The target was the 8-oxo-dGTP diphosphatase of Legionella, a type of enzyme that hydrolyzes oxidized guanine nucleotides. Its binding site comprised a helical patch near the C-terminus and the neighbouring strands and loops. The starting design was a 78-residue minibinder that engaged this surface through two helices. All structures and outcomes described here were computed predictions, and binding was never measured.

Target sequence: MRVVVALIFNAAGEVLIARRPLEKSHGGLWEFPGGKVEAGESDEAACVREIREEVGLQVLETEFLGSVNHQYGSFSVNLQVFRVTRFKGVAQRLENQPELLWVSPSKLDAFTFPEANHAVMRLCPELLAADILK

Starting binder sequence: MKTKEEELMEVMEVFGSYRKTKAKDLLRGLKDVIEAREKGDKEEAEELKEELILRFKNFERVSSKLIEKMIKMAKSLD

Modelled complex:
């Protein structure tokens, strides 16, 4: 399964995280915005679309950071990781997210994320610099 | 299993890419300030200028932390 993950940073260097809707798989865990790449859609287009749909931001630029493969028992996920620092708008909870927060990278270890996040964070300069990976 | 040298190379590659991308991002930020001033939107121009300053400060902070990390990793090489 091919998905995009968006690491969105504001001017203060905080990253946008969302709590998964309770009715979805792994409800209540935290995540970065993202979702499945659709047929005929580029990874970058999927990233821009998911950010607009989930949090209402108009992305002006993306930077591809790399990919992460993660095995969840009998299925695998290919995560295409993007860093986003140029956008317009104010982040909104457009997909029934219980919570949506801008968080300093140094405080991310207070939040519970799915298993794949460690490899995702190692690709990102702001998160790698925060030294929250053990 | 990655060696210490391979781990340091990965951090160095992340840092190099970050410098290149951030340099372009900061230039775009300045161009945005100039464009707002040319439109006569003084409040937007001032807001964009303050955001640009924050982006410079964040660039310095992240870069310094990555360099400090690389120094520590280099000291641990045999």
């Amino acid at each position: 399964m091919r998905v995009v993950v968006a690491l969105i940073f504001n001017a203060a260097g905080e990253v946008l995280i969302a709590r998964r809707p309770l009715e979805k798989s792994h409800g209540g865990l935290w995540e970065f915005p993202g979702g499945k790449v659709e047929a005929g859609e580029s990874d970058e287009a999927a990233c821009v679309r998911e950010i607009r749909e989930e949090v209402g931001l108009q992305v002006l630029e993306t930077e591809f950071l790399g990919s992460v493969n993660h095995q969840y028992g009998s299925f695998s996920v290919n995560l295409q990781v993007f860093r986003v620092t140029r956008f317009k708008g104010v982040a909104q909870r457009l997909e029934n997210q219980p919570e949506l927060l801008w968080v300093s990278p140094s405080k991310l270890d207070a939040f519970t994320f799915p298993e794949a996040n460690h490899a995702v964070m190692r690709l990102c300069p702001e998160l790698l610099a925060a030294d929250i990976l053990k | 299993m990655k060696t210490k040298e391979e781990e340091l190379m990965e951090v160095m590659e992340v840092f190099g890419s970050y410098r290149k991308t951030k340099a372009k991002d900061l230039l775009r930020g300045l161009k945005d300030v100039i464009e707002a001033r040319e439109k006569g939107d003084k409040e937007e121009a001032e807001e964009l200028k303050e955001e640009l300053i924050l982006r410079f400060k964040n660039f310095e902070r992240v870069s310094s932390k990555l360099i400090e990390k690389m120094i520590k990793m280099a000291k641990s090489l045999d």

Initially, binder residues Val11, Val14, Tyr18, Val62, Lys65, Leu66 and Lys69 lay over the target's helical patch of Pro125, Glu126, Leu128 and Ala129. Around it, the binder's Thr21, Asp32, Arg55 and Lys69 made polar contacts with the target's Glu63, Arg86, Thr85 and Asp131, respectively. At each step, replacements were made in the best binder so far, termed the template.

In the first step, Glu51His and Leu66Ile were predicted to destabilize the complex severely. Glu51 had only grazed the target's Ala11, whereas Leu66 had rested against its Pro125, Leu128 and Ala129. The variant could not be placed reliably, so its contacts were unknown. Isoleucine branches closer to the backbone than leucine and may have fitted poorly, but either replacement could have been responsible.

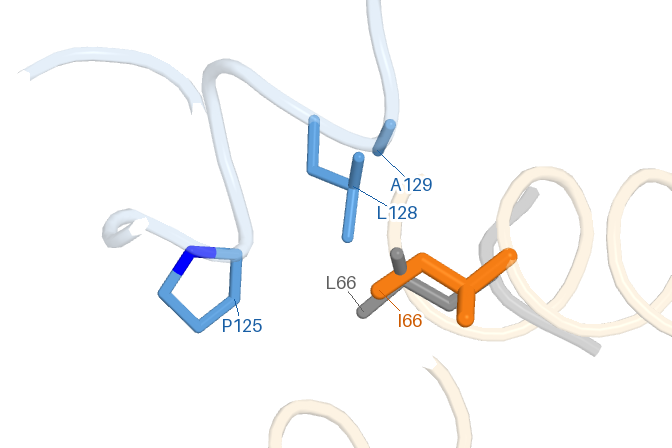
Leu66Ile beside target Pro125, Leu128 and Ala129, with the old side chain in gray, the new one in orange and target residues in blue. Throughout, dashed lines are the polar contacts of just the one model drawn; a bond that most other predictions lack is treated as absent in the text.

With Val11Ala and Arg55Ala, predicted binding was reduced. The binder's shortened residue 11 scarcely reached the target's Leu128, while Ala55 gave up both the packing on target Ala11 and the hydrogen bond to the Thr85 backbone. New contacts elsewhere, including a salt bridge from binder Arg28 to target Glu61, apparently did not compensate.

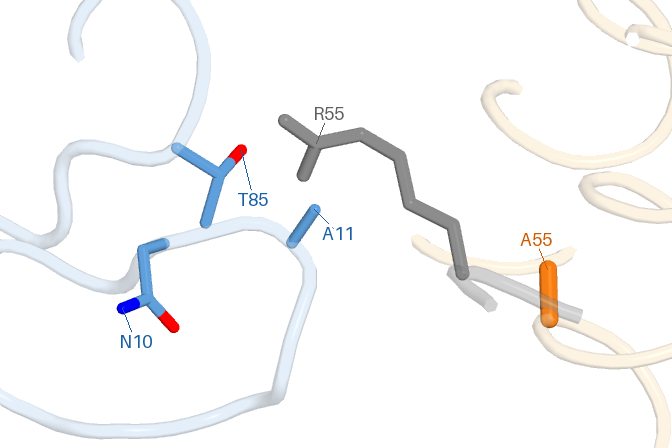
Arg55Ala with target Asn10, Ala11 and Thr85.

Asp25Thr, Arg28Thr and Ala74Thr together left predicted binding essentially unchanged. On the binder's first helix, Asp25 and Arg28 had stood near like charges on the target, Glu61 and Arg86 respectively. None of the threonines made a persistent contact, and removing these potential repulsions brought no evident benefit. The starting design remained the template.

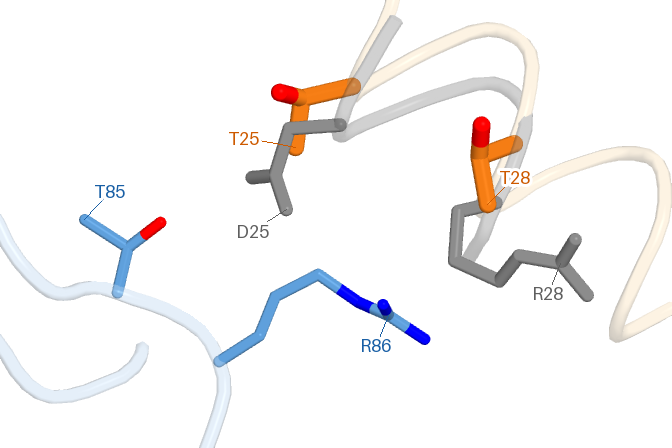
Asp25Thr and Arg28Thr with target Thr85 and Arg86.

Tyr18Gln and Arg28His were predicted to be tolerated, without a gain that would change the template. Tyr18 had lain against the target's Arg83 and Pro125; in a shifted pose, Gln18 met Pro125 and Ala129, and His28 brushed Glu61 and Arg86. The binder's Val11 and Val14 gained contact with target Ile132, while Thr21 lost its hydrogen bond to Glu63. These exchanges seemed to balance out.

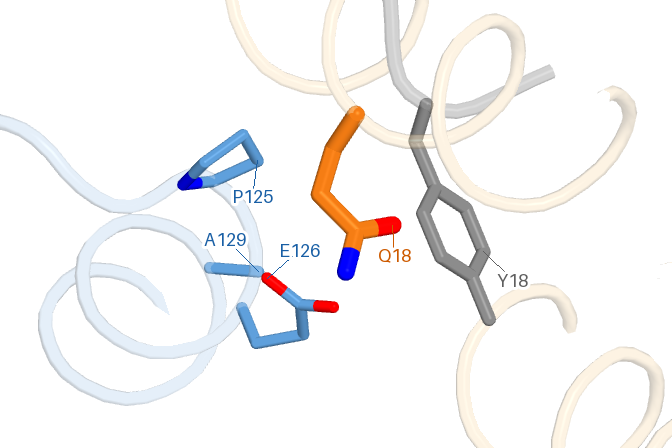
Tyr18Gln with target Pro125, Glu126 and Ala129, the old binder laid onto the new pose.

Thr21Ser combined with Arg28Thr was predicted to stabilize the complex. Ser21 kept the hydrogen bond to the target's Glu63 and added one to Arg83, perhaps because its hydroxyl could orient more freely without the adjacent methyl group. Thr28 removed the positive charge near target Arg86, and binder Asn58 gained a hydrogen bond to the target's Ala11 backbone. Since Arg28Thr had appeared in a neutral combination, serine was the likelier contributor, although it was not tested alone. This variant became the template.

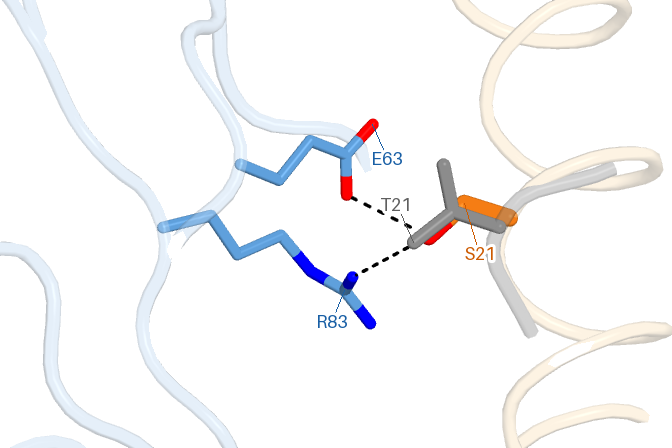
Thr21Ser with target Glu63 and Arg83.

On introducing Val14Ser, Asp25Met and Arg55Val, the modelled interface deteriorated sharply. Val14 had covered the target's Pro125 and Leu128, which the small, polar serine hardly reached, and binder Val11 also lost Leu128. Met25 settled against target Thr85, and Val55 met target Ala11 but could not replace arginine's hydrogen bond. Poorer coverage of the hydrophobic patch plausibly outweighed the new polar contacts with the target's Glu63 and Glu126.

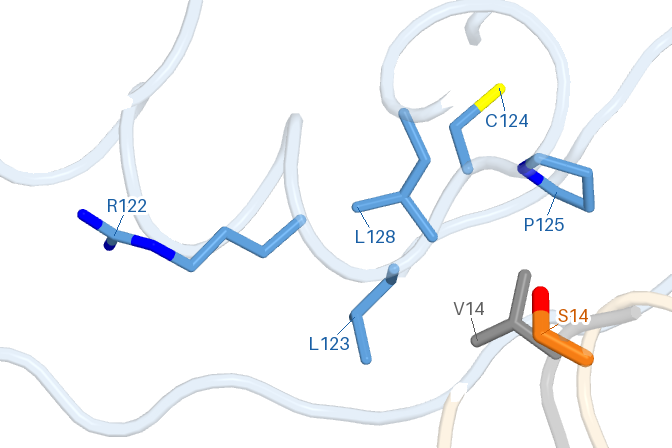
Val14Ser with target residues Arg122 to Pro125 and Leu128.

Glu51Arg and Lys69Glu, both charge reversals, were predicted to be highly damaging. In the template, Glu51 contacted the target's Ala11, while Lys69 lay on Leu128 and formed a salt bridge with Asp131. No dependable pose emerged. A glutamate at position 69 would be expected to repel Asp131, although its effect could not be separated from that of Arg51.

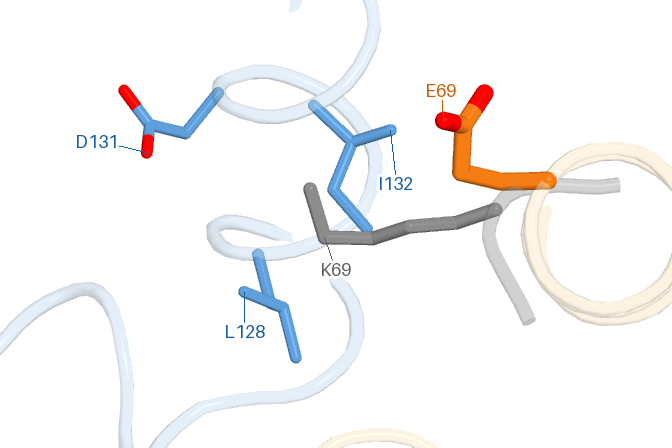
Lys69Glu with target Leu128, Asp131 and Ile132.

Predicted binding was also greatly reduced by Val14His, Glu51Met and Lys69Asn, and the position of the binder was again uncertain. Histidine brought a polar ring to the position that had faced the target's Pro125 and Leu128, and asparagine lacked the length and charge with which lysine had engaged Asp131. Either might have contributed, as might the loss of Glu51 beside target Ala11.

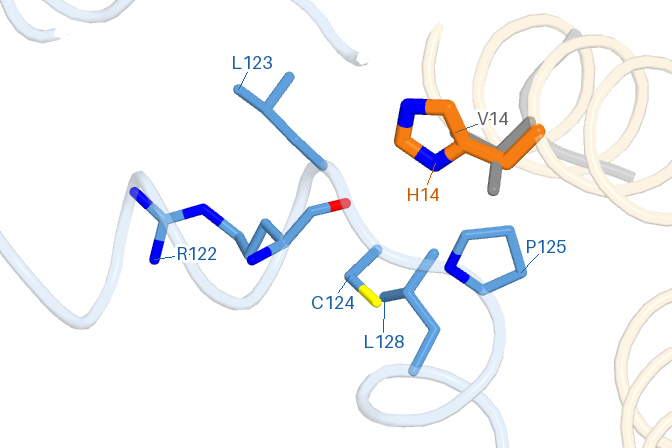
Val14His with target residues Arg122 to Pro125 and Leu128.

The combination of Ser17Arg, Arg55Gln and Lys65Arg left predicted binding about the same, and the template was retained. Ser17 had only brushed the target's Glu63, whereas Arg17 donated a hydrogen bond to the Leu123 backbone. Gln55 lost the bond to target Thr85, and Arg65 rested on Ala129 as lysine had. The new hydrogen bond and a salt bridge from binder Asp25 to target Arg83 may have offset the loss.

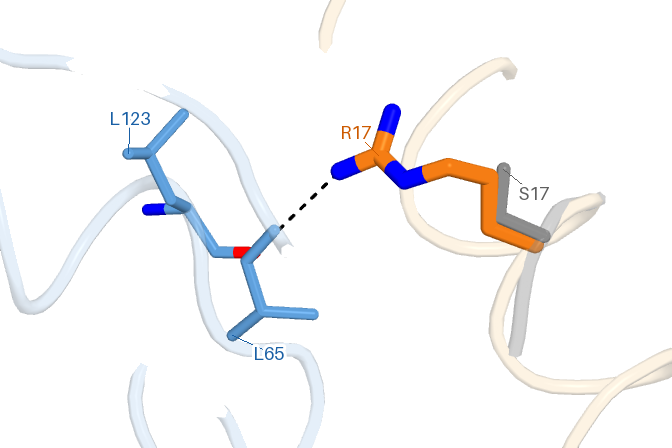
Ser17Arg with target Leu65 and Leu123.

Val14Ile and Asn58Phe were predicted to destabilize the complex. Ile14 covered the same target residues as valine, Pro125 and Leu128. The clearer change was on the binder's second helix, where Phe58 lay against the target's Gly13 and Glu126 but could not form asparagine's hydrogen bonds to the backbone of Ala11 and Ala12. Exchanging these bonds for aromatic bulk was a possible cause.

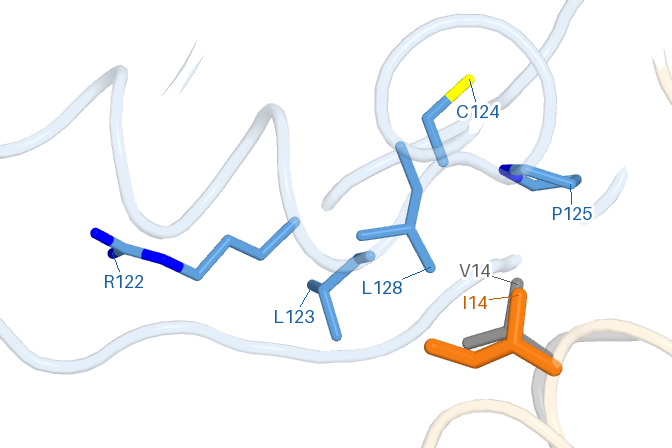
Val14Ile with target residues Arg122 to Pro125 and Leu128.

Glu51Asp, Leu54Phe and Leu66Ile caused a large deterioration of the modelled interface, leaving no trustworthy pose. Glu51 and Leu54 had both contacted the target's Ala11, and Leu66 its helical patch. Each replacement preserved charge or hydrophobicity, which suggested that side-chain shape mattered at one or more of these positions.

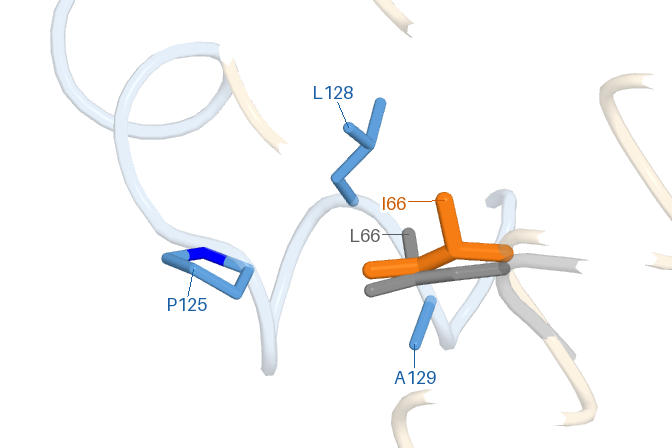
Leu66Ile with target Pro125, Leu128 and Ala129.

With Arg55Leu and Asn58Gly, predicted binding was reduced. The original side chains had hydrogen-bonded to the target backbone, Arg55 at Thr85 and Asn58 at Ala11 and Ala12, and neither new residue maintained any contact. Binder Tyr18 also lost target Arg83. The missing bonds offered one explanation, and glycine may additionally have loosened the second helix.

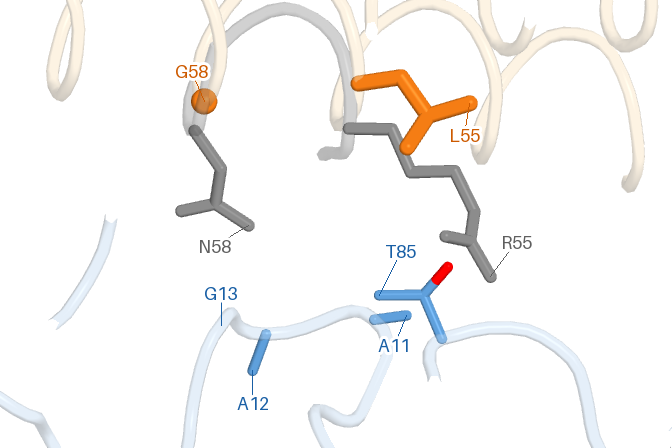
Arg55Leu and Asn58Gly with target Ala11, Ala12, Gly13 and Thr85.

Tyr18Phe, Glu51Leu and Leu66Ile were predicted to destabilize the complex strongly, and the variant could not be positioned reliably. Phenylalanine preserved the ring that had lain on the target's Arg83 and Pro125, while the other replacements again altered residues facing Ala11 and the helical patch. Because Ile66 had always accompanied a change at position 51, their effects remained confounded.

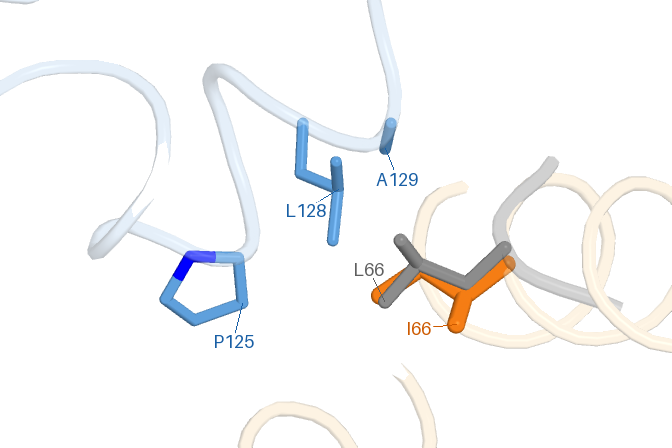
Leu66Ile against target Pro125, Leu128 and Ala129.

When Tyr18Trp was paired with Asp32Glu, the modelled interface deteriorated. Trp18 kept the target's Pro125 but exchanged Arg83 for packing and a hydrogen bond with Glu126, and Glu32 preserved the salt bridge to Arg86. Although further salt bridges formed, binder Val14 lost target Leu128 and Asn58 lost its bond to target Ala11. The larger ring may have disturbed the neighbouring packing.

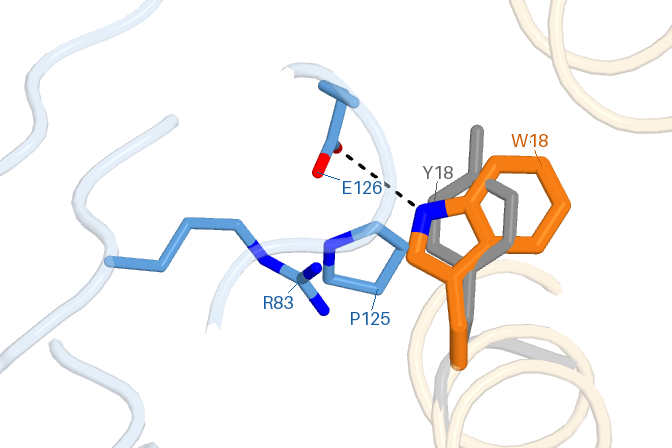
Tyr18Trp with target Arg83, Pro125 and Glu126.

Tyr18Val and Leu66Thr were predicted to be severely damaging, and no credible pose was obtained. Both original residues had contacted the target's Pro125, one from each binder helix. Smaller, β-branched side chains would probably have covered it less well and been less suited to a helix. Here the deterioration occurred with Glu51 intact.

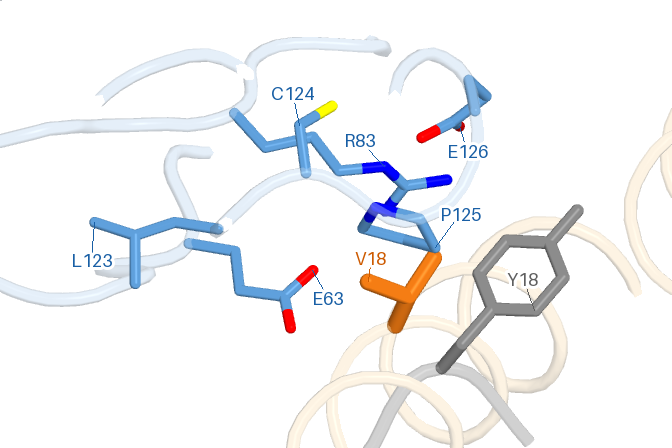
Tyr18Val with target Glu63, Arg83 and Leu123 to Glu126, the variant laid onto the earlier design's pose.

Predicted binding was reduced by Val14Ala together with Asp25Val. Alanine made only marginal contact with the target's Pro125 and Leu128, and binder Val11 lost Leu128, as it had in the Ser14 variant. Val25 merely grazed target Thr85, much as aspartate had. The result was consistent with a need for hydrophobic volume at position 14.

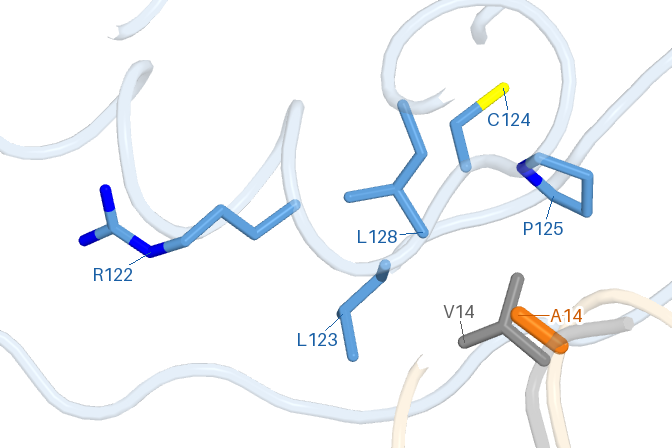
Val14Ala with target residues Arg122 to Pro125 and Leu128.

With Val14Leu, Asp32Glu and Lys72Arg, the modelled interface improved. Leucine retained the target's Pro125 and Leu128 and extended to Leu123. Arg72 formed a salt bridge with target Asp131, where lysine had made no lasting contact. Glu32 kept its salt bridge to target Arg86, now joined by binder Asp25, although Asn58 lost its bond to target Ala11. Broader hydrophobic coverage and added charge pairing could both have helped, and all three replacements entered the template.

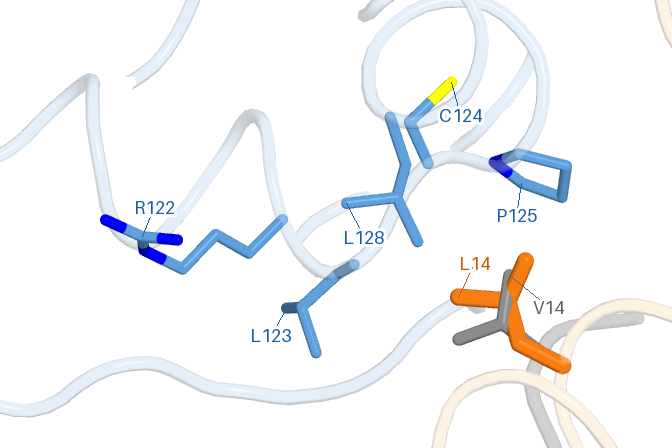
Val14Leu with target residues Arg122 to Pro125 and Leu128.

Val62His and the reversion Arg72Lys were predicted to destabilize the complex markedly. Val62 had lain against the target's Glu126 and Arg72 had paired with Asp131, but neither new side chain held a contact. The binder shifted, breaking the interactions of its Val11, Ser21 and Asp25 with target Leu128, Glu63 and Arg86, respectively. As earlier templates had held their pose with Lys72, the bulkier histidine was the likelier cause of the displacement.

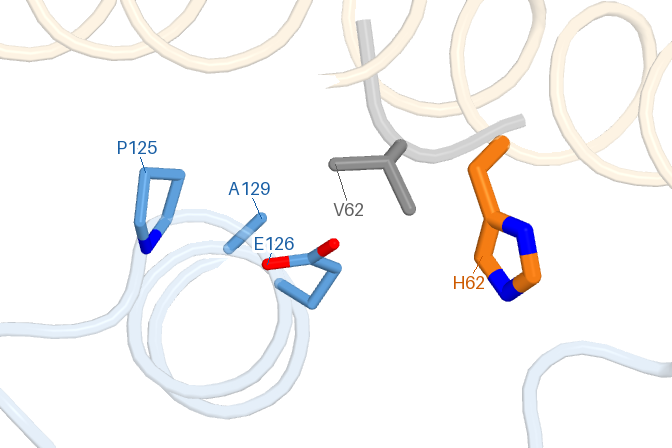
Val62His with target Pro125, Glu126 and Ala129.

Lys22Met and Ala74Val were predicted to be advantageous and were carried forward. Lys22 had made no persistent contact in the template, Met22 only brushed the target's Arg83, and position 74 made no steady contact before or after. Binder Tyr18 lost its packing on target Glu126. Removing a positive charge near Arg83 may have helped, but the contacts did not explain the gain.

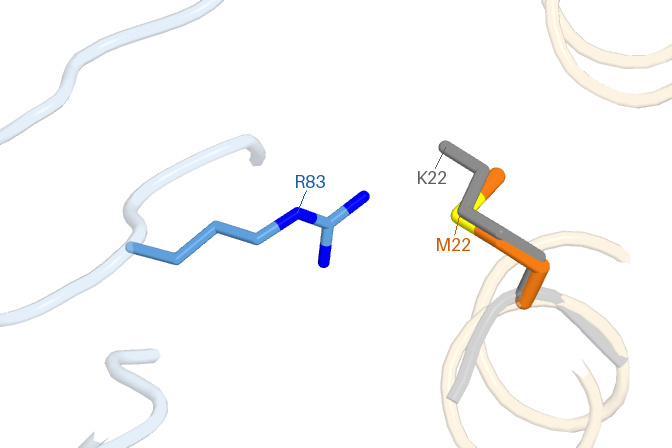
Lys22Met with target Arg83.

This variant was the best design overall, with a confidently modelled interface and predicted binding far better than at the start. It carried Val14Leu, Thr21Ser, Lys22Met, Arg28Thr, Asp32Glu, Lys72Arg and Ala74Val.

Final binder sequence: MKTKEEELMEVMELFGSYRKSMAKDLLTGLKEVIEAREKGDKEEAEELKEELILRFKNFERVSSKLIEKMIRMVKSLD

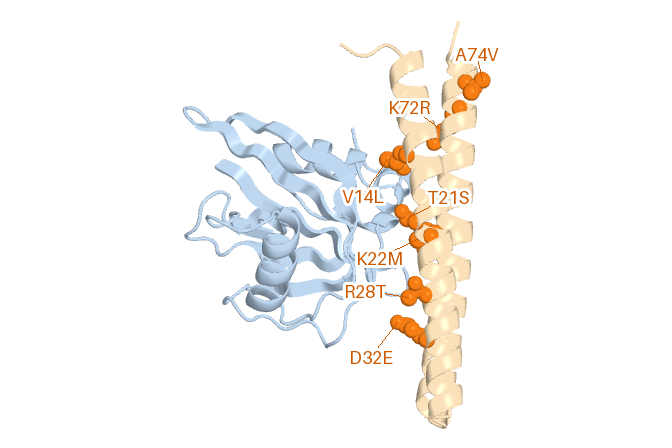
The final complex, with the target in pale blue, the binder in pale orange and side chains differing from the start as orange spheres.

Taken together, the predictions favored hydrophobic coverage of the target's Leu123, Pro125, Leu128 and Ala129, supplied by binder Val11, Leu14, Tyr18 and Leu66, with the compact Val62 against Glu126. Around this patch they favored complementary polar groups on the binder: a small hydroxyl at position 21 for Glu63, acidic residues at 25 and 32 with an uncharged residue at 28 for Arg86, and long basic side chains at 69 and 72 for Asp131. Glu51, Leu54 and Arg55 held the target's Ala11 loop, and Arg55 also bonded to the Thr85 backbone, although glutamine was tolerated there in one combination.

The predictions disfavored small or polar residues at binder position 14, tryptophan or valine at 18, histidine at 62, β-branched residues at 66, aliphatic residues at 55, phenylalanine or glycine at 58, and loss of the positive charge at 69. Every variant that replaced Glu51 also fared very poorly, for reasons its modest contact did not reveal. Because replacements were always made in groups, these preferences remained inferences about combinations rather than established effects of single residues.